# Side-chain substitutions in a minibinder for ribonuclease T1

A site made of loops poses an awkward chemical problem: its side chains and backbone groups are exposed to water, and a binder must repay the cost of displacing that water with well-matched contacts. Here a 63-residue minibinder with two helices faces such a surface on ribonuclease T1, a fungal enzyme that cleaves RNA. All structures and binding outcomes below are computational predictions, and none has been measured.

Target sequence: MQFTALFLSLVAVASAAPTELLSRDATTCGTVYYSASQVDSASQAACQYVQNGGTAGGSTYPHKYNNYEGFDFPVNGPYYEFPIKSGGAYTGGSPGADRVVINGNCDEAGVITHRGASGNNFVGCSGTS

Starting binder: QPMTEEQLEDELEFQLHMQSLERRLREAEKNPENAKEAESLRRRMEKARAVHEKNLAAAAAAQ

The two are predicted to dock like this:
């Protein structure tokens, strides 16, 4: 008696999650802490909108950030700002005070905030200068 | 080449940013005790001009 069982091994090609290669550290905007994962999640959401030419809900975000504050970002522009929120990715509504900044290649440039700034200006969150 | 609508919006944003800094600089210059703040505001204005010039050059190269 010969039992020929063809076992088709489904090799799941697991794409390595980029969590080991996070492009940004954790940051603090005023008194509000964001983990590296929160920064990366906000930046990835911004990237999808920039790549698709859209905005979150009925908002104006992401949109071009001209960097007139003169932050010394480690990557070249053009830049785009997008809200970062503690409760999860921004999908519309009140943007709050805090922003991730990415470039057109979706590189993470920095994190900036209205907290402690005058008017509509930004200051850097920790690690952005 | 005529300026695009986006370039005109960028110019307005730049001018408003400079206006805000100029107003703060004039206020700081009223009191010699604010000399460090006045110098910081002058440096921020110079930096904003340099950024605006870079942005204008990039836009011209793309046309």
């Amino acid at each position: 008696m010969q039992f020929t069982a063809l076992f088709l091994s489904l090799v799941a090609v697991a794409s390595a999650a980029p969590t080991e290669l996070l492009s940004r550290d954790a940051t603090t905007c005023g008194t509000v802490y964001y983990s590296a994962s929160q920064v990366d999640s906000a930046s990835q959401a911004a990237c999808q909108y920039v790549q698709n030419g859209g905005t979150a809900g009925g908002s104006t975000y992401p949109h071009k950030y001209n960097n007139y504050e003169g932050f010394d970002f480690p990557v070249n522009g053009p830049y785009y700002e997008f809200p970062i929120k503690s409760g999860g990715a921004y999908t519309g509504g009140s943007p709050g005070a805090d922003r991730v900044v990415i470039n057109g290649n979706c590189d993470e440039a920095g994190v900036i905030t209205h907290r402690g700034a005058s008017g509509n200006n930004f200051v850097g969150c920790s690690g952005t200068s | 080449q005529p300026m695009t609508e986006e370039q005109l919006e960028d110019e307005l944003e730049f001018q408003l940013h400079m206006q805000s800094l100029e107003r703060r600089l004039r206020e700081a210059e009223k009191n010699p005790e604010n000399a460090k703040e006045a110098e910081s505001l002058r440096r921020r204005m110079e930096k904003a001009r340099a950024v605006h010039e870079k942005n204008l050059a990039a836009a011209a190269a793309a046309q």

Each variant is compared with the parent, the best design up to that point. Substitutions always refer to the binder. The starting design has no reliable pose on the target.

## 1. F14M and V51M

Methionine replaces Phe14 in helix 1 and Val51 in helix 2, neither of which has assignable contacts. The variant ranks worse and is dropped. Its placement is also uncertain, so contacts cannot explain what these flexible side chains cost.

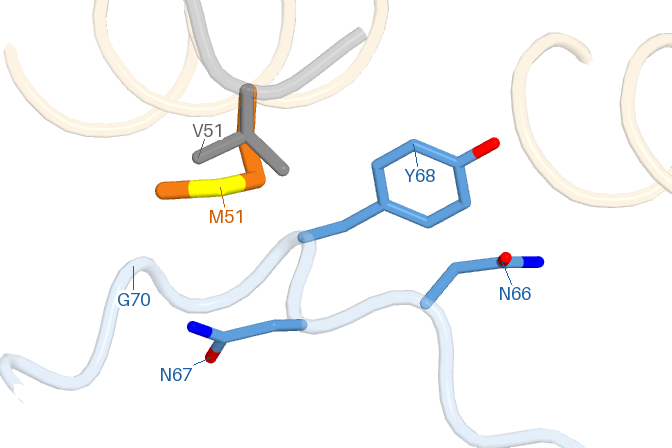
V51M is shown with target Asn66, Asn67, Tyr68 and Gly70, with the old side chain gray, the new one orange and target residues blue. The close-ups each come from a single predicted structure, whose polar contacts are dashed; the description keeps to bonds found in a majority of the models.

## 2. D10N and K47M

These substitutions neutralize Asp10 in helix 1 and Lys47 in helix 2, whose partners are unknown in the unplaced parent. Computed binding goes down, and the parent stays. No dependable pose emerges, and either lost charge could be responsible.

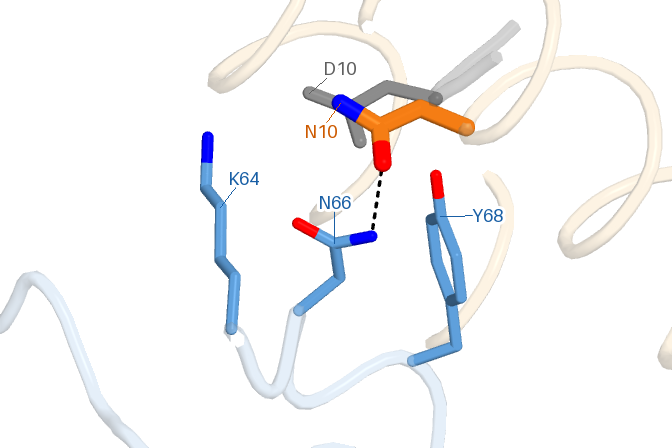
D10N is shown with target Lys64, Asn66 and Tyr68.

## 3. E6R and D10N

Two acids on helix 1, Glu6 and Asp10, still without defined contacts, become arginine and asparagine. Predicted affinity falls, so neither is kept. This variant has no settled pose either. Both variants containing D10N rank worse, which hints that the acid matters, although neither isolates it.

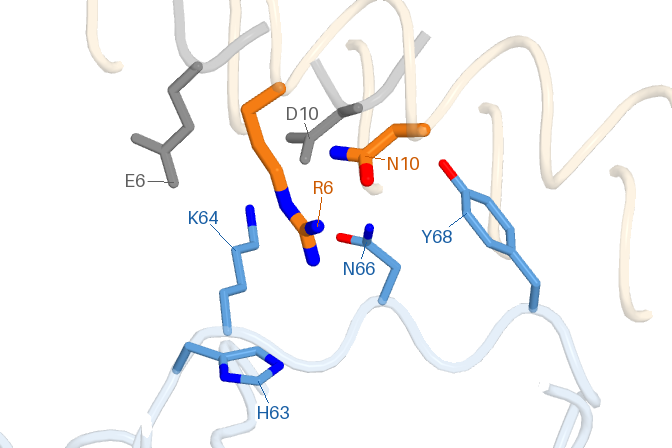
D10N and E6R are shown with target His63, Lys64, Asn66 and Tyr68.

## 4. H17F and A60Y

His17 in helix 1 becomes phenylalanine, and Ala60 near the end of helix 2 becomes tyrosine. Neither old residue has a known partner. The variant ranks better and becomes the parent.

The binder now has a credible pose, in which Phe17 lies against target Tyr68 and Glu69, while Tyr60 makes no lasting contact. A nonpolar ring plausibly covers this patch at a lower desolvation cost than histidine, but the gain belongs to the pair.

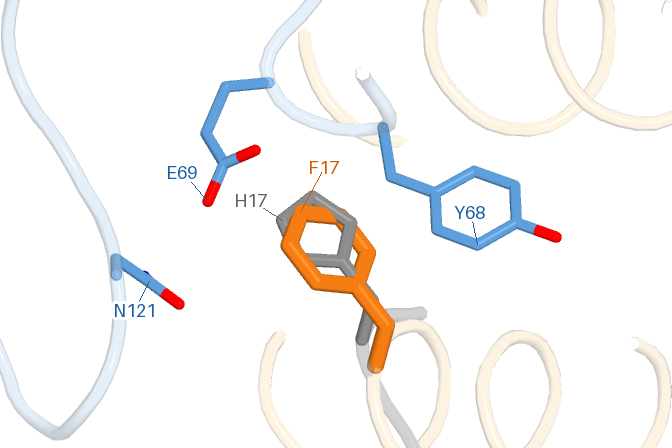
H17F is shown with target Tyr68, Glu69 and Asn121.

## 5. K47Y

The binder's Lys47, which rests against target Gly70, is replaced by tyrosine. Computed binding goes down and the pose becomes unreliable, so lysine stays. Glycine leaves the backbone exposed, and a slender, flexible chain may fit against it better than a rigid ring. Since the earlier variant containing methionine here also ranks worse, lysine's charge may contribute too.

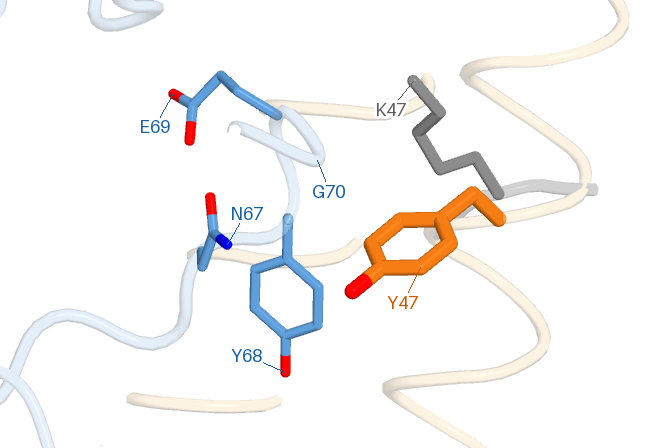
K47Y is shown with target Asn67, Tyr68, Glu69 and Gly70.

## 6. F17Y

This substitution adds a hydroxyl to the binder's Phe17, the ring that contacts target Tyr68 and Glu69. The variant ranks worse and is discarded. It can no longer be placed with confidence. The hydroxyl may crowd the interface or be buried without a partner, suggesting that this position prefers a wholly nonpolar ring.

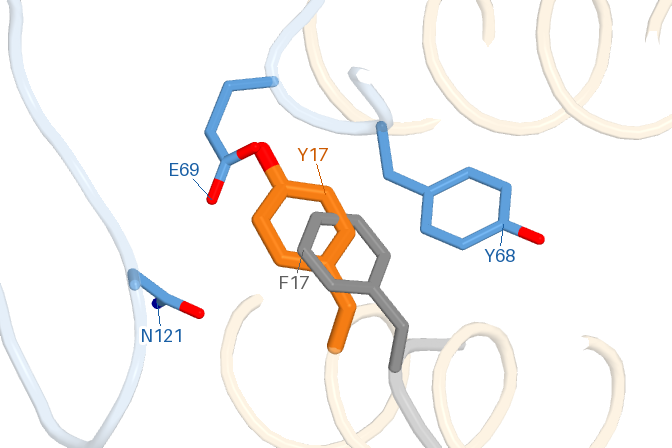
F17Y is shown with target Tyr68, Glu69 and Asn121.

## 7. F14S and A48S

Serine replaces two binder residues: Phe14, which packs against target Tyr68, and Ala48, which only grazes it. Predicted affinity falls sharply, and the parent is retained. The variant has no trustworthy pose. Two small polar groups probably leave the tyrosine poorly covered. Removing the ring is the larger chemical change, though the two effects cannot be separated.

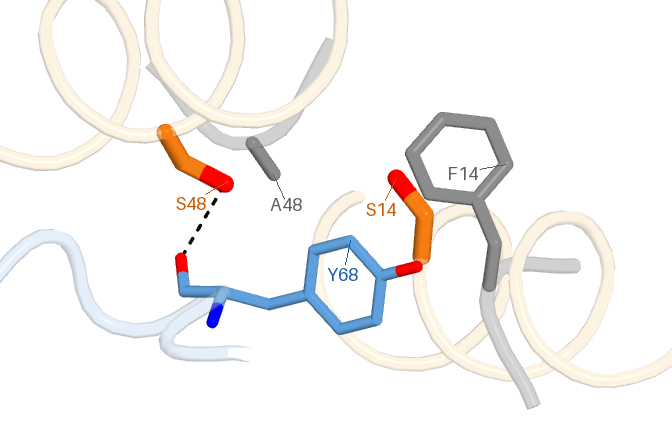
F14S and A48S are shown with target Tyr68.

## 8. E5P and S20N

Glu5, at the start of helix 1, becomes proline, and Ser20, farther along, becomes asparagine. Neither holds a steady contact in the parent. Computed binding goes up, and both are carried forward.

Pro5 remains off the interface, whereas Asn20 just reaches target Ser118 and Asn121. Its longer amide may suit these polar partners, and proline is often well accommodated in a helix's first turn. Either could account for the gain.

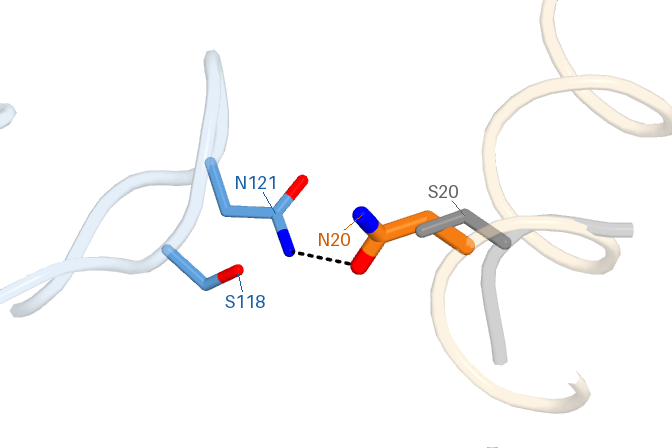
S20N is shown with target Ser118 and Asn121.

## 9. H52N

In helix 2, His52 both packs against target Tyr68 and hydrogen-bonds to it. With asparagine in its place, predicted affinity rises, giving a new parent. Asn52 keeps the packing but loses the hydrogen bond. The smaller side chain may let the helix settle more comfortably around the tyrosine, so an individual hydrogen bond is not necessarily worth preserving.

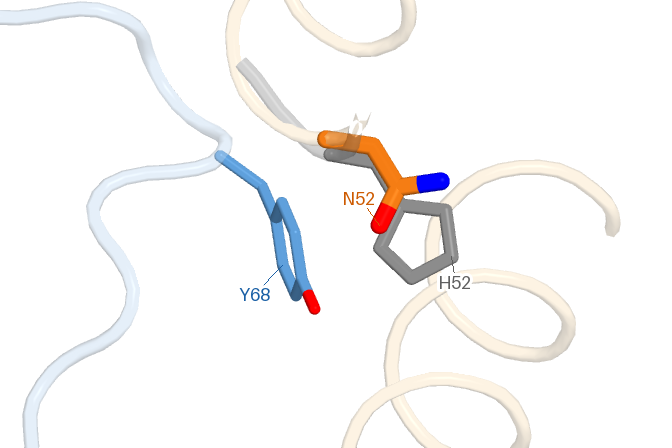
H52N is shown with target Tyr68.

## 10. F14E and K47Q

Glutamate replaces the binder's Phe14, which contacts target Tyr68, and glutamine replaces Lys47, which lies on target Gly70. The variant ranks far worse and is not kept. Its position on the target becomes uncertain. Burying a carboxylate against an aromatic ring is likely to be costly, and losing the lysine may add to the penalty.

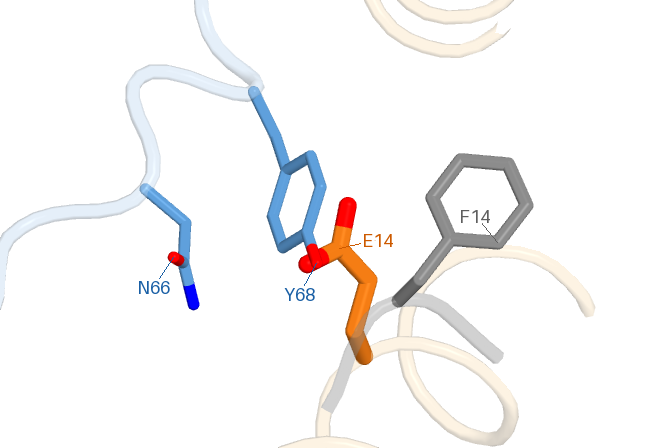
F14E is shown with target Asn66 and Tyr68, with the variant superimposed on the parent's pose.

## 11. F14V and N20D

The binder's Phe14, packed against target Tyr68, becomes valine, and Asn20, lightly touching target Asn121, becomes aspartate. Computed binding goes down steeply, leaving the parent in place. Again no reliable pose results.

Valine is nonpolar but short and poorly suited to helices, while aspartate gives up the amide's hydrogen-bond donor. Variants with methionine, serine, glutamate or valine at position 14 all rank worse. This suggests a need for the broad aromatic face, although each carries a second substitution.

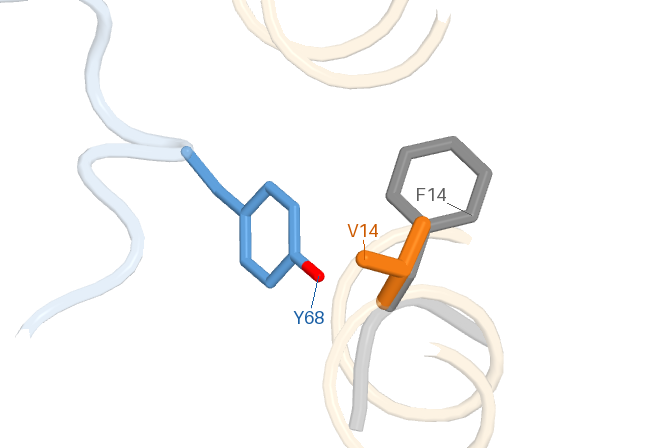
F14V is shown with target Tyr68, with the variant superimposed on the parent's pose.

## 12. N34R and S40D

Asn34 in the binder's connecting loop becomes arginine, and Ser40 in helix 2 becomes aspartate. Neither engages the target consistently. The variant ranks better and takes over as the parent. The new residues make no steady target contact either, so the interface does not explain the gain. An effect on the binder's own fold is possible.

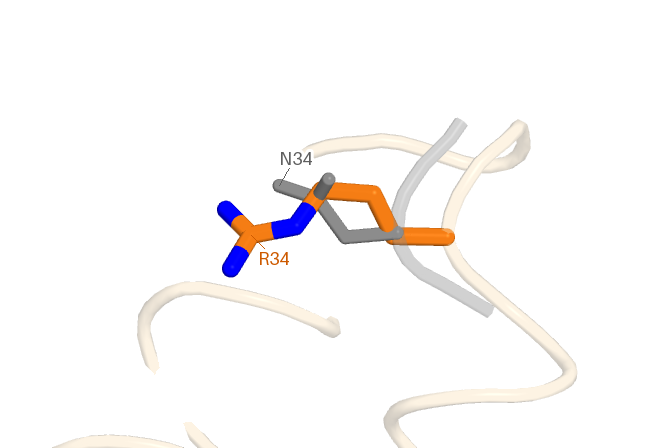
N34R is shown, with no target residue close enough to draw.

## 13. E6Q and E46K

The binder's Glu6, which packs against target Lys64 and forms a salt bridge with it, becomes glutamine. Glu46, with no regular target contact, becomes lysine. Predicted affinity falls, and both glutamates stay.

Gln6 only brushes Lys64, Lys46 finds no partner, and the binder's Ala48 gains packing against target Tyr68. The lost salt bridge is the likeliest cause, consistent with the earlier variant containing E6R, though position 6 never changes alone.

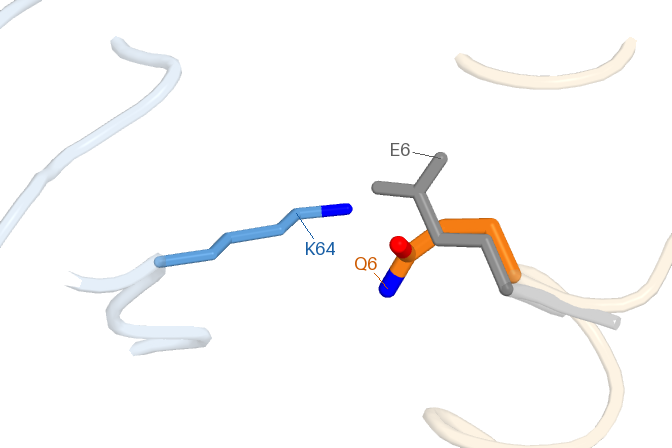
E6Q is shown with target Lys64.

## 14. N31D and R44Q

Aspartate replaces Asn31 in the binder's loop, and glutamine replaces Arg44 in helix 2. Both old residues lack persistent target contacts. Computed binding goes up, and the pair is adopted.

Neither new residue contacts the target steadily, but the binder's Ala48 now packs against target Tyr68. That contact also appears in the preceding, worse-ranked variant, so it is not a sufficient explanation.

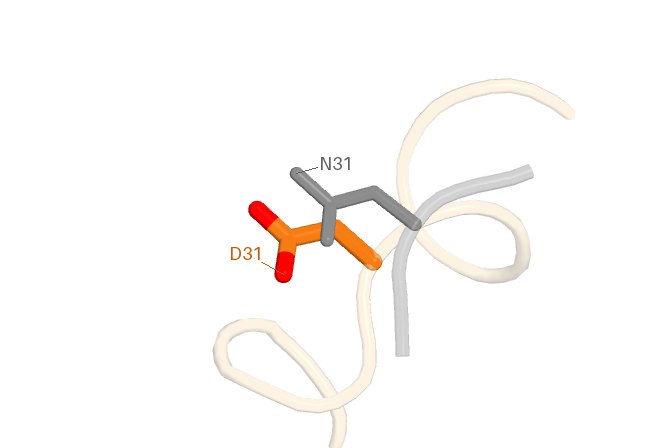
N31D is shown, with no target residue close enough to draw.

## 15. R23M and A50R

Arg23 in helix 1, which skims target Ser118, becomes methionine. Ala50 in helix 2, which has no stable contact, becomes arginine. The ranking is essentially unchanged, and the parent stays. Neither new side chain engages the target, suggesting that the marginal contact from Arg23 contributes little.

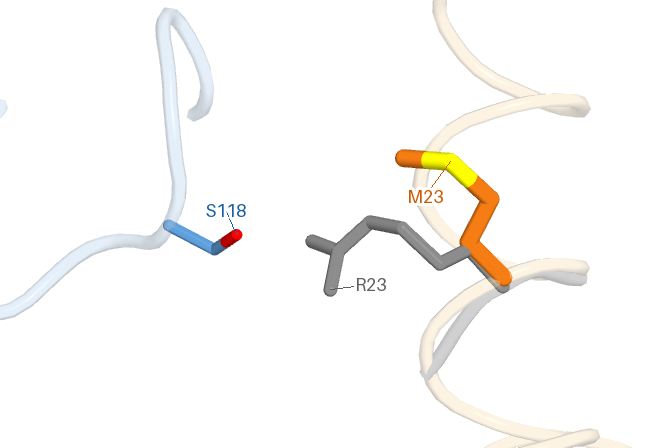
R23M is shown with target Ser118.

## 16. L8K and E33S

Leu8 in helix 1 becomes lysine, and Glu33 in the loop becomes serine. Neither has a steady partner on the target. Predicted affinity holds about level, so the variant is not adopted. Both positions remain outside the interface, which may explain their tolerance.

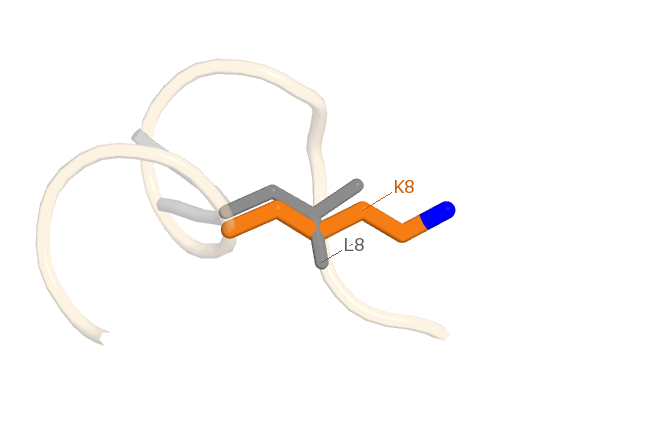
L8K is shown, with no target residue close enough to draw.

## The final design

Variant 14 is the best overall, ranking far better than the start and having a confidently predicted interface. It carries E5P, H17F, S20N, N31D, N34R, S40D, R44Q, H52N and A60Y.

Final binder: QPMTPEQLEDELEFQLFMQNLERRLREAEKDPERAKEAEDLRRQMEKARAVNEKNLAAAYAAQ

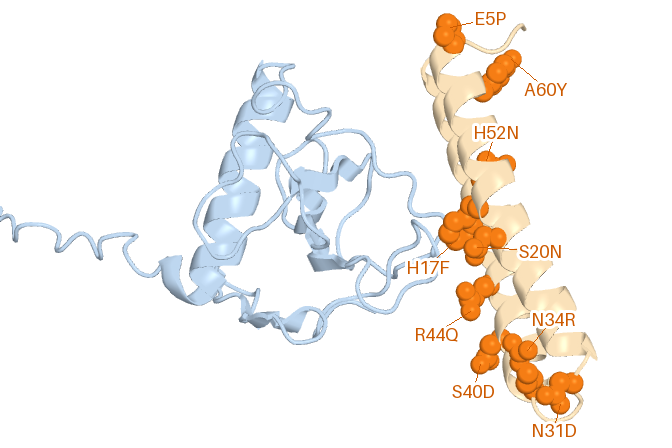
The final complex is shown with the target pale blue, the binder pale orange and side chains that differ from the start as orange spheres.

## What this target wants from a binder

The predictions favor enclosing target Tyr68 between both helices. Binder Glu13, Phe14, Phe17, Ala48, Val51 and Asn52 all pack against it, and Phe17 also reaches target Glu69 and Asn121. Phenylalanine is preferred at positions 14 and 17, and the compact asparagine ranks above histidine at 52.

Around this core, the modelled interface favors matched polar groups. Binder Glu6 and Asp10 form salt bridges with target Lys64. Asp10 and Glu13 hydrogen-bond to target Asn66, binder Asn55 bonds to that residue's backbone, and Asp10 also makes a backbone hydrogen bond with Tyr68. Binder Asn20 hydrogen-bonds to target Ser118 and Asn121, while binder Arg24 rests on Ser118 and Lys47 on target Gly70. Glu13, Arg24 and Asn55 are never varied, so their importance is untested.

The predictions disfavor a hydroxyl on the ring at 17 and tyrosine at 47, each shown by a single substitution. Paired substitutions also argue against nonaromatic residues at 14, loss of the acids at 6 and 10, and other replacements for Lys47. Positions away from the interface can shift computed binding, but their contacts offer no rule for choosing them.